Designing an antibody Fv against an HMA domain from Zixibacteria

This site offers a binder little hydrophobic surface to bury. It consists largely of loop backbone, a pair of cysteines and charged side chains, so an antibody must fit closely while finding partners for the polar groups it covers. The target is an HMA (heavy-metal-associated) domain-containing protein from a candidate division Zixibacteria bacterium. All structures and binding effects described here are computed rather than measured.

Target sequence: MKRLKITGMKCPECAQTIKNSLEKVDGVDSALVDLDKDEATIMFEGSGPNDEALITAVKDSGYTADVITPTSKK

Starting design: VH: QVQLQQSGPGLVKPSQTLSLTCAISGDSITNTWIGWNWIRQSPSRGLEWLGRIYPHKKNGNDYALSVKSRITINPDTSKNQFSLQLNSVTPEDTAVYYCARENAALRNAIDIWGQGTLVTVSS VL: DIQMTQSPSSLSASVGDRVTITCRASQTVNKFLAWYQQKPGKAPKLLIYAASSLQSGVPSRFSGSGSGTDFTLTISSLQPEDFATYYCQQGLDDTTFGQGTKVEIK

The two are predicted to dock like this:
């Protein structure tokens, strides 16, 4: 899975709009948008969606996203 | 029509707590599109955002760094009101205080302002 | 903390002039940008939201443009009631205002 920090999302309807946009990205199975944490969690199989495509989808819906880099545990 | 009506004292002594209330008519404090804000204005600082609350959002209080240690904004859903408390005031807190409705449908613009309350901090 | 810088701080203009006020954000605010008009003794009034959308009841001589970091408010033909102070505001996450632009009669 991948996690995004979402900026500008202040309402449940805003979160639903972002969810709908993220779920249209190639390689995304589903998106869980958490209004309380200002985050989206992207569920996928295999190599998953392109990070830039996720950021662009959120930007095109009128918000801002940054990919959250997991803590390294190699 | 949505209106914001402010109330509270206009004179506060240094070191005391500034307390203001904003009554909402024509909208609900629980409206999920809306953030409820306090903003102040002085000749030296211009318009200064103090903070807001989103009652529909867990941990929905956001405060400006400049006042974060001294500010509290609380909703009162039963009265359809929200409040400002600013602790330990100094003369630099003298300003006109506004409550304000932030609307997510308008990309978080402030579409409704209260009438303003001049609060003077003086001995 | 996103800083908003307006330019100019004041200007003098005549009725009928085209007036342009600019606002620059220290980092991108997308389209979370609004413009307000304030007259002495009154609360600010919303003119433009989402960088370029005209608020209901605001005359069409007001327009906004820009996205990201550079924004412009334009009054196409200044009217006597437009002498006021104008503020930009970003609302991306926290909220910050520009320092204001006072439009005075020449």

Numbering is sequential along each chain, not an antibody scheme. Binder residues are labelled heavy or light, and all others belong to the target. At the start, the heavy chain covers the loop and helix from Lys10 to Glu13 and reaches Leu35, Asp36 and Asp38. The light chain lies against Thr7, Gly8, Lys10 and Tyr63. Each round modifies the best design so far and is compared with it.

Round 1 makes heavy Y54F and heavy R107T, and the pair ranks worse. Phe54 of the heavy chain rests on Lys10 as the tyrosine did, and heavy Asn108 now joins it there. Heavy Arg107 in CDR-H3 lay against Gly62 and hydrogen-bonded to its backbone, whereas threonine makes no lasting contact, probably being too short. The starting design stays.

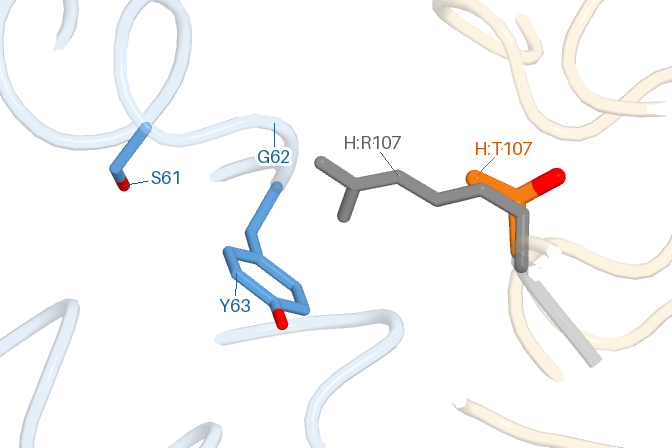
Heavy R107T near target Ser61, Gly62 and Tyr63, with the old side chain gray, the new one orange and target residues blue. Here and below, any dashes link polar atoms that lie close in one sampled model; some don't hold up in repeat predictions, and the text doesn't count them.

Round 2, with heavy Y54M and light F32M, comes out ahead in the prediction. Each methionine keeps the partners of the ring it replaces: Lys10 for heavy 54 in CDR-H2, and Gly8 and Tyr63 for light 32 in CDR-L1. Lys10 trades its salt bridge with light Asp93 for one with heavy Glu102 and also meets heavy Asn108. Light Asn30 adds a hydrogen bond to the Lys59 backbone, though heavy Arg107 stops resting on Gly62. Flexible side chains may let the surfaces settle together. Both replacements are carried forward.

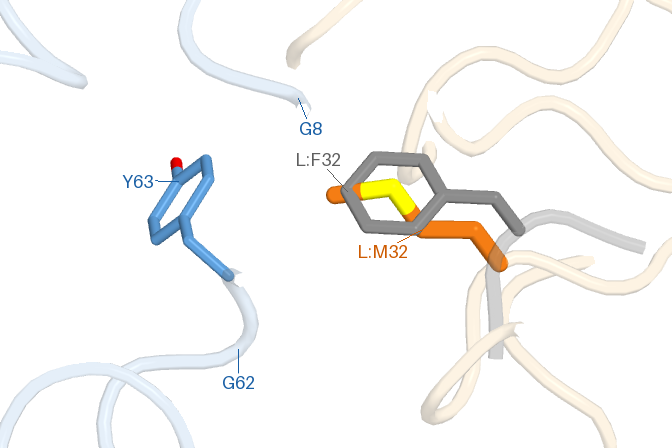
Light F32M with target Gly8, Gly62 and Tyr63.

In round 3, heavy R107K and light L92F are predicted to impair binding greatly. The lysine preserves the hydrogen bonds that arginine now makes to the Ser61 backbone and Tyr63. In CDR-L3, light Leu92 touched Thr7 and formed a backbone-to-backbone hydrogen bond with Gly8. Phenylalanine covers Thr7 and Thr64 but loses that bond, suggesting that the ring holds the loop away. Neither replacement is kept.

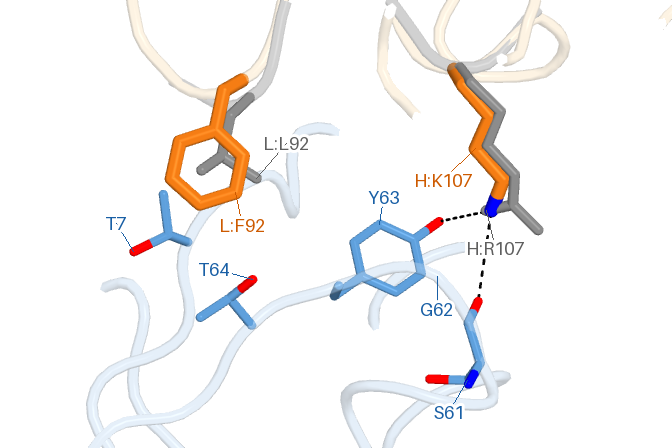
Light L92F and heavy R107K with target Thr7, Ser61, Gly62, Tyr63 and Thr64.

Round 4 introduces heavy M54L and light L92G, which together are predicted to boost binding. Heavy Leu54 still lies against Lys10. Light Gly92 gives up the leucine's contacts with Thr7 and Gly8, and its backbone hydrogen-bonds to Lys10, a role that light Asp93 relinquishes. Heavy Asn108 gains a hydrogen bond to the Gly8 backbone. Removing a side chain plausibly lets both CDR3 loops fit more closely. This becomes the best design so far.

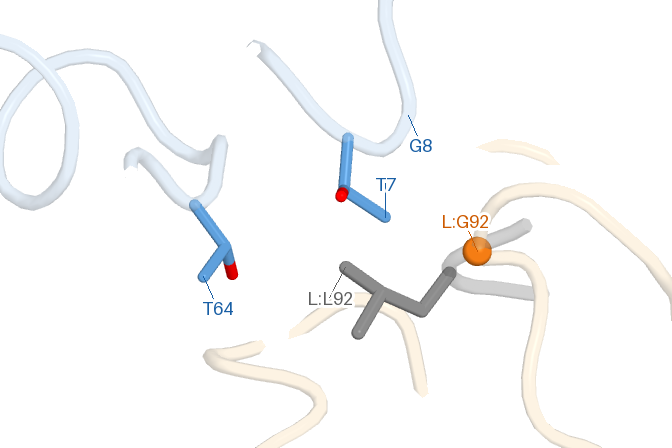
Light L92G with target Thr7, Gly8 and Thr64.

Heavy A104V and heavy N108I, in round 5, rank far worse. The model cannot place this variant on the target reliably, so its contacts are unknown. Previously, heavy Ala104 sat against Cys11, and heavy Asn108 touched Lys10 and bonded to the Gly8 backbone. Branched side chains may crowd this part of CDR-H3, and isoleucine has no amide to supply that bond. Both are dropped.

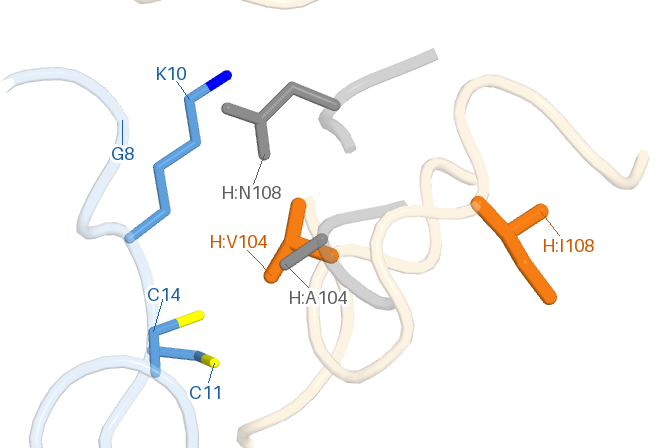
Heavy A104V and heavy N108I with target Gly8, Lys10, Cys11 and Cys14.

Round 6 pairs light N30M with light G92F and falls far behind in the prediction. Light Asn30 touched Gly62 and hydrogen-bonded to the backbones of Lys59 and Tyr63, while methionine only leans on Lys59, Gly62 and Thr64. Light Phe92 again covers Thr7 and Thr64, and the backbone bond to Lys10 passes to light Asp93. Heavy Arg107 and heavy Asn108 also lose their bonds to Ser61 and Gly8. Nonpolar contact seems a poor substitute for these hydrogen bonds, and the round 4 design stands.

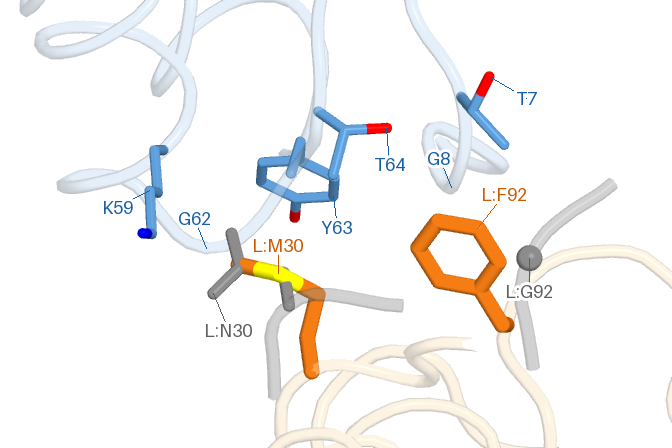
Light N30M and light G92F with target Thr7, Gly8, Lys59, Gly62, Tyr63 and Thr64.

For round 7, heavy W33S with light N30H is predicted to be strongly deleterious. Heavy Trp33 in CDR-H1 covered Cys11 and Glu13, but serine only grazes Cys11. Light His30 rests on Lys59 and Thr64 without the asparagine's backbone bonds, so polarity alone does not seem to secure them. Either loss could account for the result, and the pair is discarded.

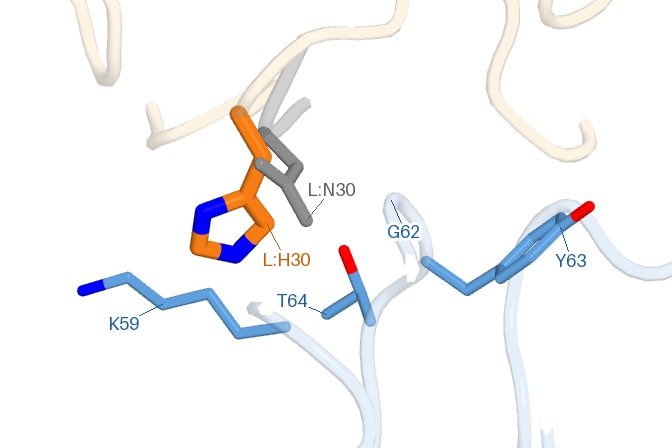
Light N30H with target Lys59, Gly62, Tyr63 and Thr64.

Round 8 brings light N30W and light G92F, and the design ranks much worse. No dependable bound arrangement emerges. Both positions previously made close hydrogen bonds, light 30 to the Lys59 and Tyr63 backbones and light 92 to Lys10, and large rings probably do not fit there. Neither is retained.

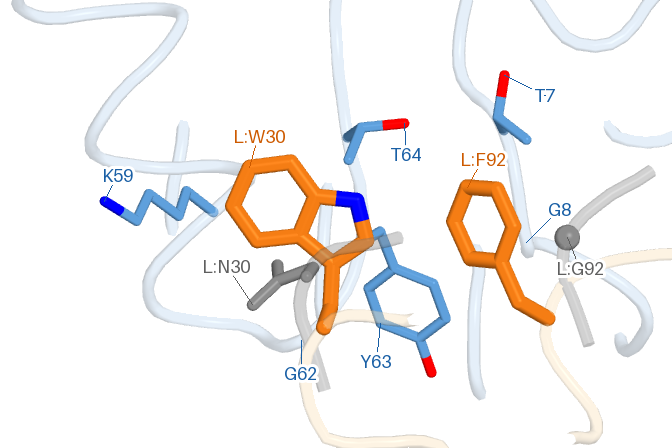
Light N30W and light G92F with target Thr7, Gly8, Lys59, Gly62, Tyr63 and Thr64.

In round 9, heavy L54M and light M32S are predicted to diminish binding sharply. Heavy 54 stays against Lys10, but light Ser32 loses the methionine's contact with Gly8, and heavy Asn108 no longer bonds to the Gly8 backbone. Since heavy Met54 served in an earlier best design, a gap left by the short serine is the likelier cause, though it is not tested alone. The round 4 design remains.

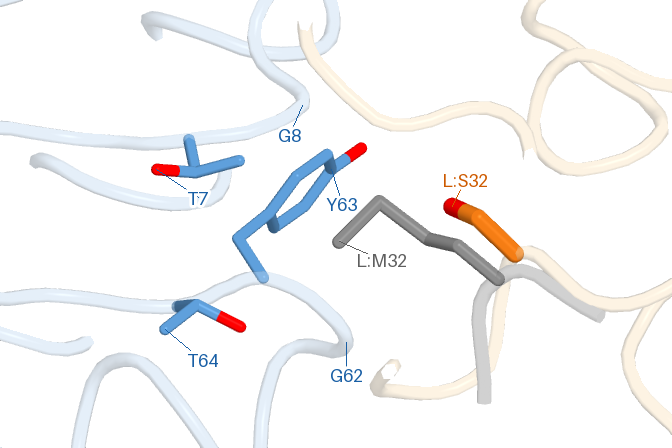
Light M32S with target Thr7, Gly8, Gly62, Tyr63 and Thr64.

Round 10 tries heavy K58I and light G91T, which come out far behind in the prediction. Heavy Ile58 touches Asp36 and bonds to it through the backbone, as lysine did, though a positive charge near that acid is gone. Light Gly91 only brushed Gly8 and Lys10, and threonine makes no stable contact. Lys10 gains a salt bridge with light Asp93 but loses heavy Asn108 and the bond from light Gly92, which suggests that threonine disturbs the fit around it. Both are set aside.

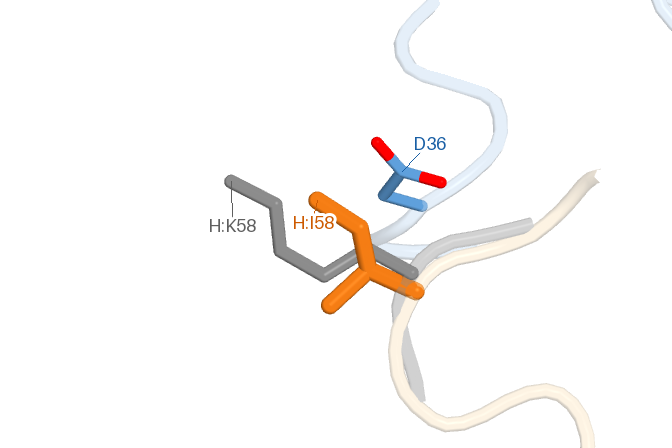
Heavy K58I with target Asp36.

With heavy W33M and light M32F, round 11 ranks worse. Heavy Met33 keeps Cys11 but lacks the tryptophan's reach to Glu13. Light Phe32 retains Gly8 and adds Tyr63, which heavy Arg107 also touches, while light Asn30 loses its bond to the Lys59 backbone. The added contacts apparently do not offset the losses, and the best design so far is unchanged.

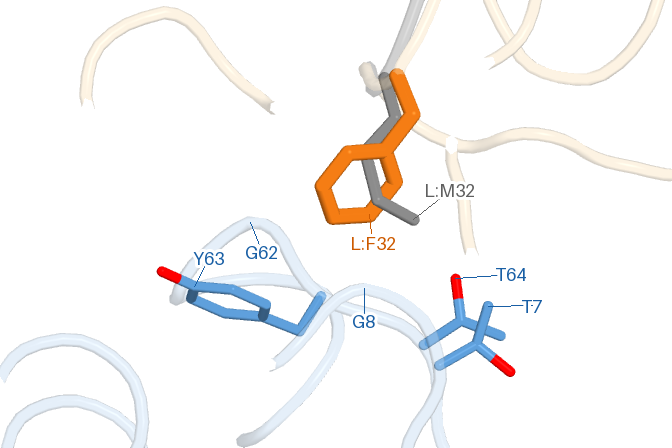
Light M32F with target Thr7, Gly8, Gly62, Tyr63 and Thr64.

Round 12 combines light N30Y and light G92V and is predicted to impair binding severely. As in round 8, the position of the binder is too uncertain to read contacts from. Added bulk may obstruct the close approach to Lys59, Tyr63 and Lys10 that asparagine and glycine allowed. The pair is not kept.

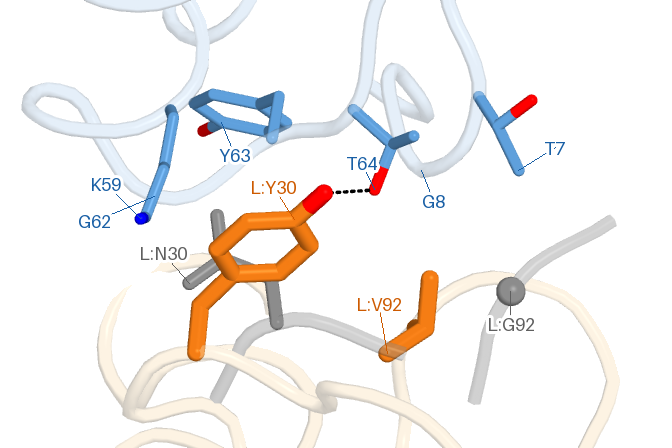
Light N30Y and light G92V with target Thr7, Gly8, Lys59, Gly62, Tyr63 and Thr64.

In round 13, heavy R107M and light N30S are predicted to be beneficial. Heavy Met107 exchanges the arginine's bond to the Ser61 backbone for packing against Gly62 and Tyr63. Light Ser30 keeps the backbone bonds to Lys59 and Tyr63, adds one to Gly62, and touches both Gly62 and Tyr63. Light Lys31 now meets Gly62 and bonds to it backbone to backbone. A smaller polar side chain seems to draw CDR-L1 closer, although the methionine may share the credit. Both are carried forward.

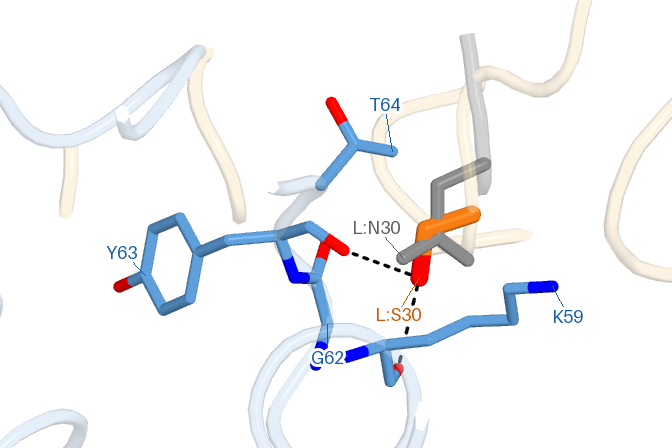
Light N30S with target Lys59, Gly62, Tyr63 and Thr64.

Round 14, with light G92Q and light D93E, comes out behind in the prediction. Light Gln92 keeps the backbone bond to Lys10 and adds contact with Thr7. Light Glu93 retains the aspartate's salt bridge to Lys5 and contact with Thr7. It escapes the like charge of Asp38 but loses a hydrogen bond to the Gly8 backbone. Light Ser30 also loses its Lys59 bond and its packing on Gly62 and Tyr63, so the longer side chains may shift the light chain. The round 13 design stays.

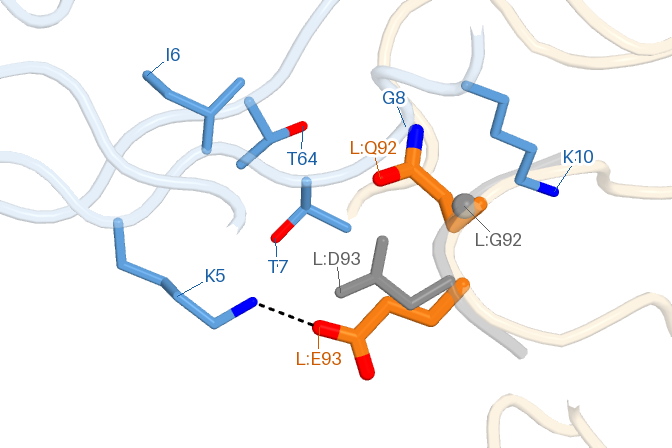
Light D93E and light G92Q with target Lys5, Ile6, Thr7, Gly8, Lys10 and Thr64.

Heavy L54V and light G92A, in round 15, rank far worse. Valine, shorter than leucine, scarcely reaches Lys10, and heavy Arg52 loses its packing there too. Light Ala92 bonds through its backbone to Gly8 instead of Lys10. Light Lys31 loses its bond to Gly62, and light Asp93 leaves Thr7. Both replacements appear to loosen the enclosure of Lys10, and neither is kept.

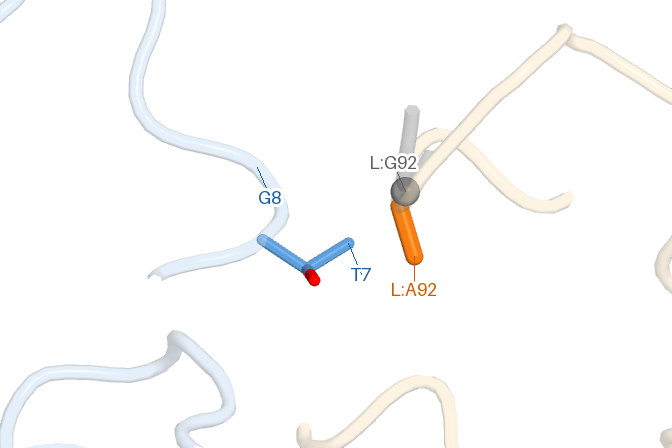
Light G92A with target Thr7 and Gly8.

The best design overall comes from round 13. It carries heavy Y54L and R107M with light N30S, F32M and L92G, ranks far better than the start, and has a confidently predicted interface.

Final design: VH: QVQLQQSGPGLVKPSQTLSLTCAISGDSITNTWIGWNWIRQSPSRGLEWLGRILPHKKNGNDYALSVKSRITINPDTSKNQFSLQLNSVTPEDTAVYYCARENAALMNAIDIWGQGTLVTVSS VL: DIQMTQSPSSLSASVGDRVTITCRASQTVSKMLAWYQQKPGKAPKLLIYAASSLQSGVPSRFSGSGSGTDFTLTISSLQPEDFATYYCQQGGDDTTFGQGTKVEIK

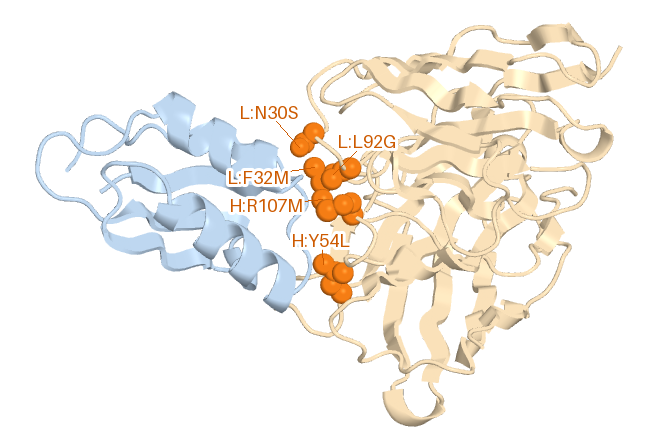
The whole final complex, with the target pale blue, the binder pale orange and side chains that differ from the start as orange spheres.

Because the replacements came in pairs, the preference at any single position is an inference. The predictions favor enclosing Lys10, with leucine at heavy 54, glutamate at heavy 102 for its charge, asparagine at heavy 108, and glycines at light 91 and 92 whose backbones can bond to it. Along Lys59, Gly62 and Tyr63, they favor a small hydrogen-bonding serine at light 30 and flexible, nonpolar methionines at heavy 107 and light 32. Around Cys11 and Glu13, they favor keeping the broad ring of heavy Trp33 and the small heavy Ala104. Heavy Lys57 and light Asp93 supply salt bridges to Asp38 and Lys5, and heavy Lys58 lies against Asp36. The predictions argue against bulk at light 30, side chains at light 91 and 92, short residues at heavy 33, 54 and 107 or light 32, and branched hydrophobic residues at heavy 104 and 108 together.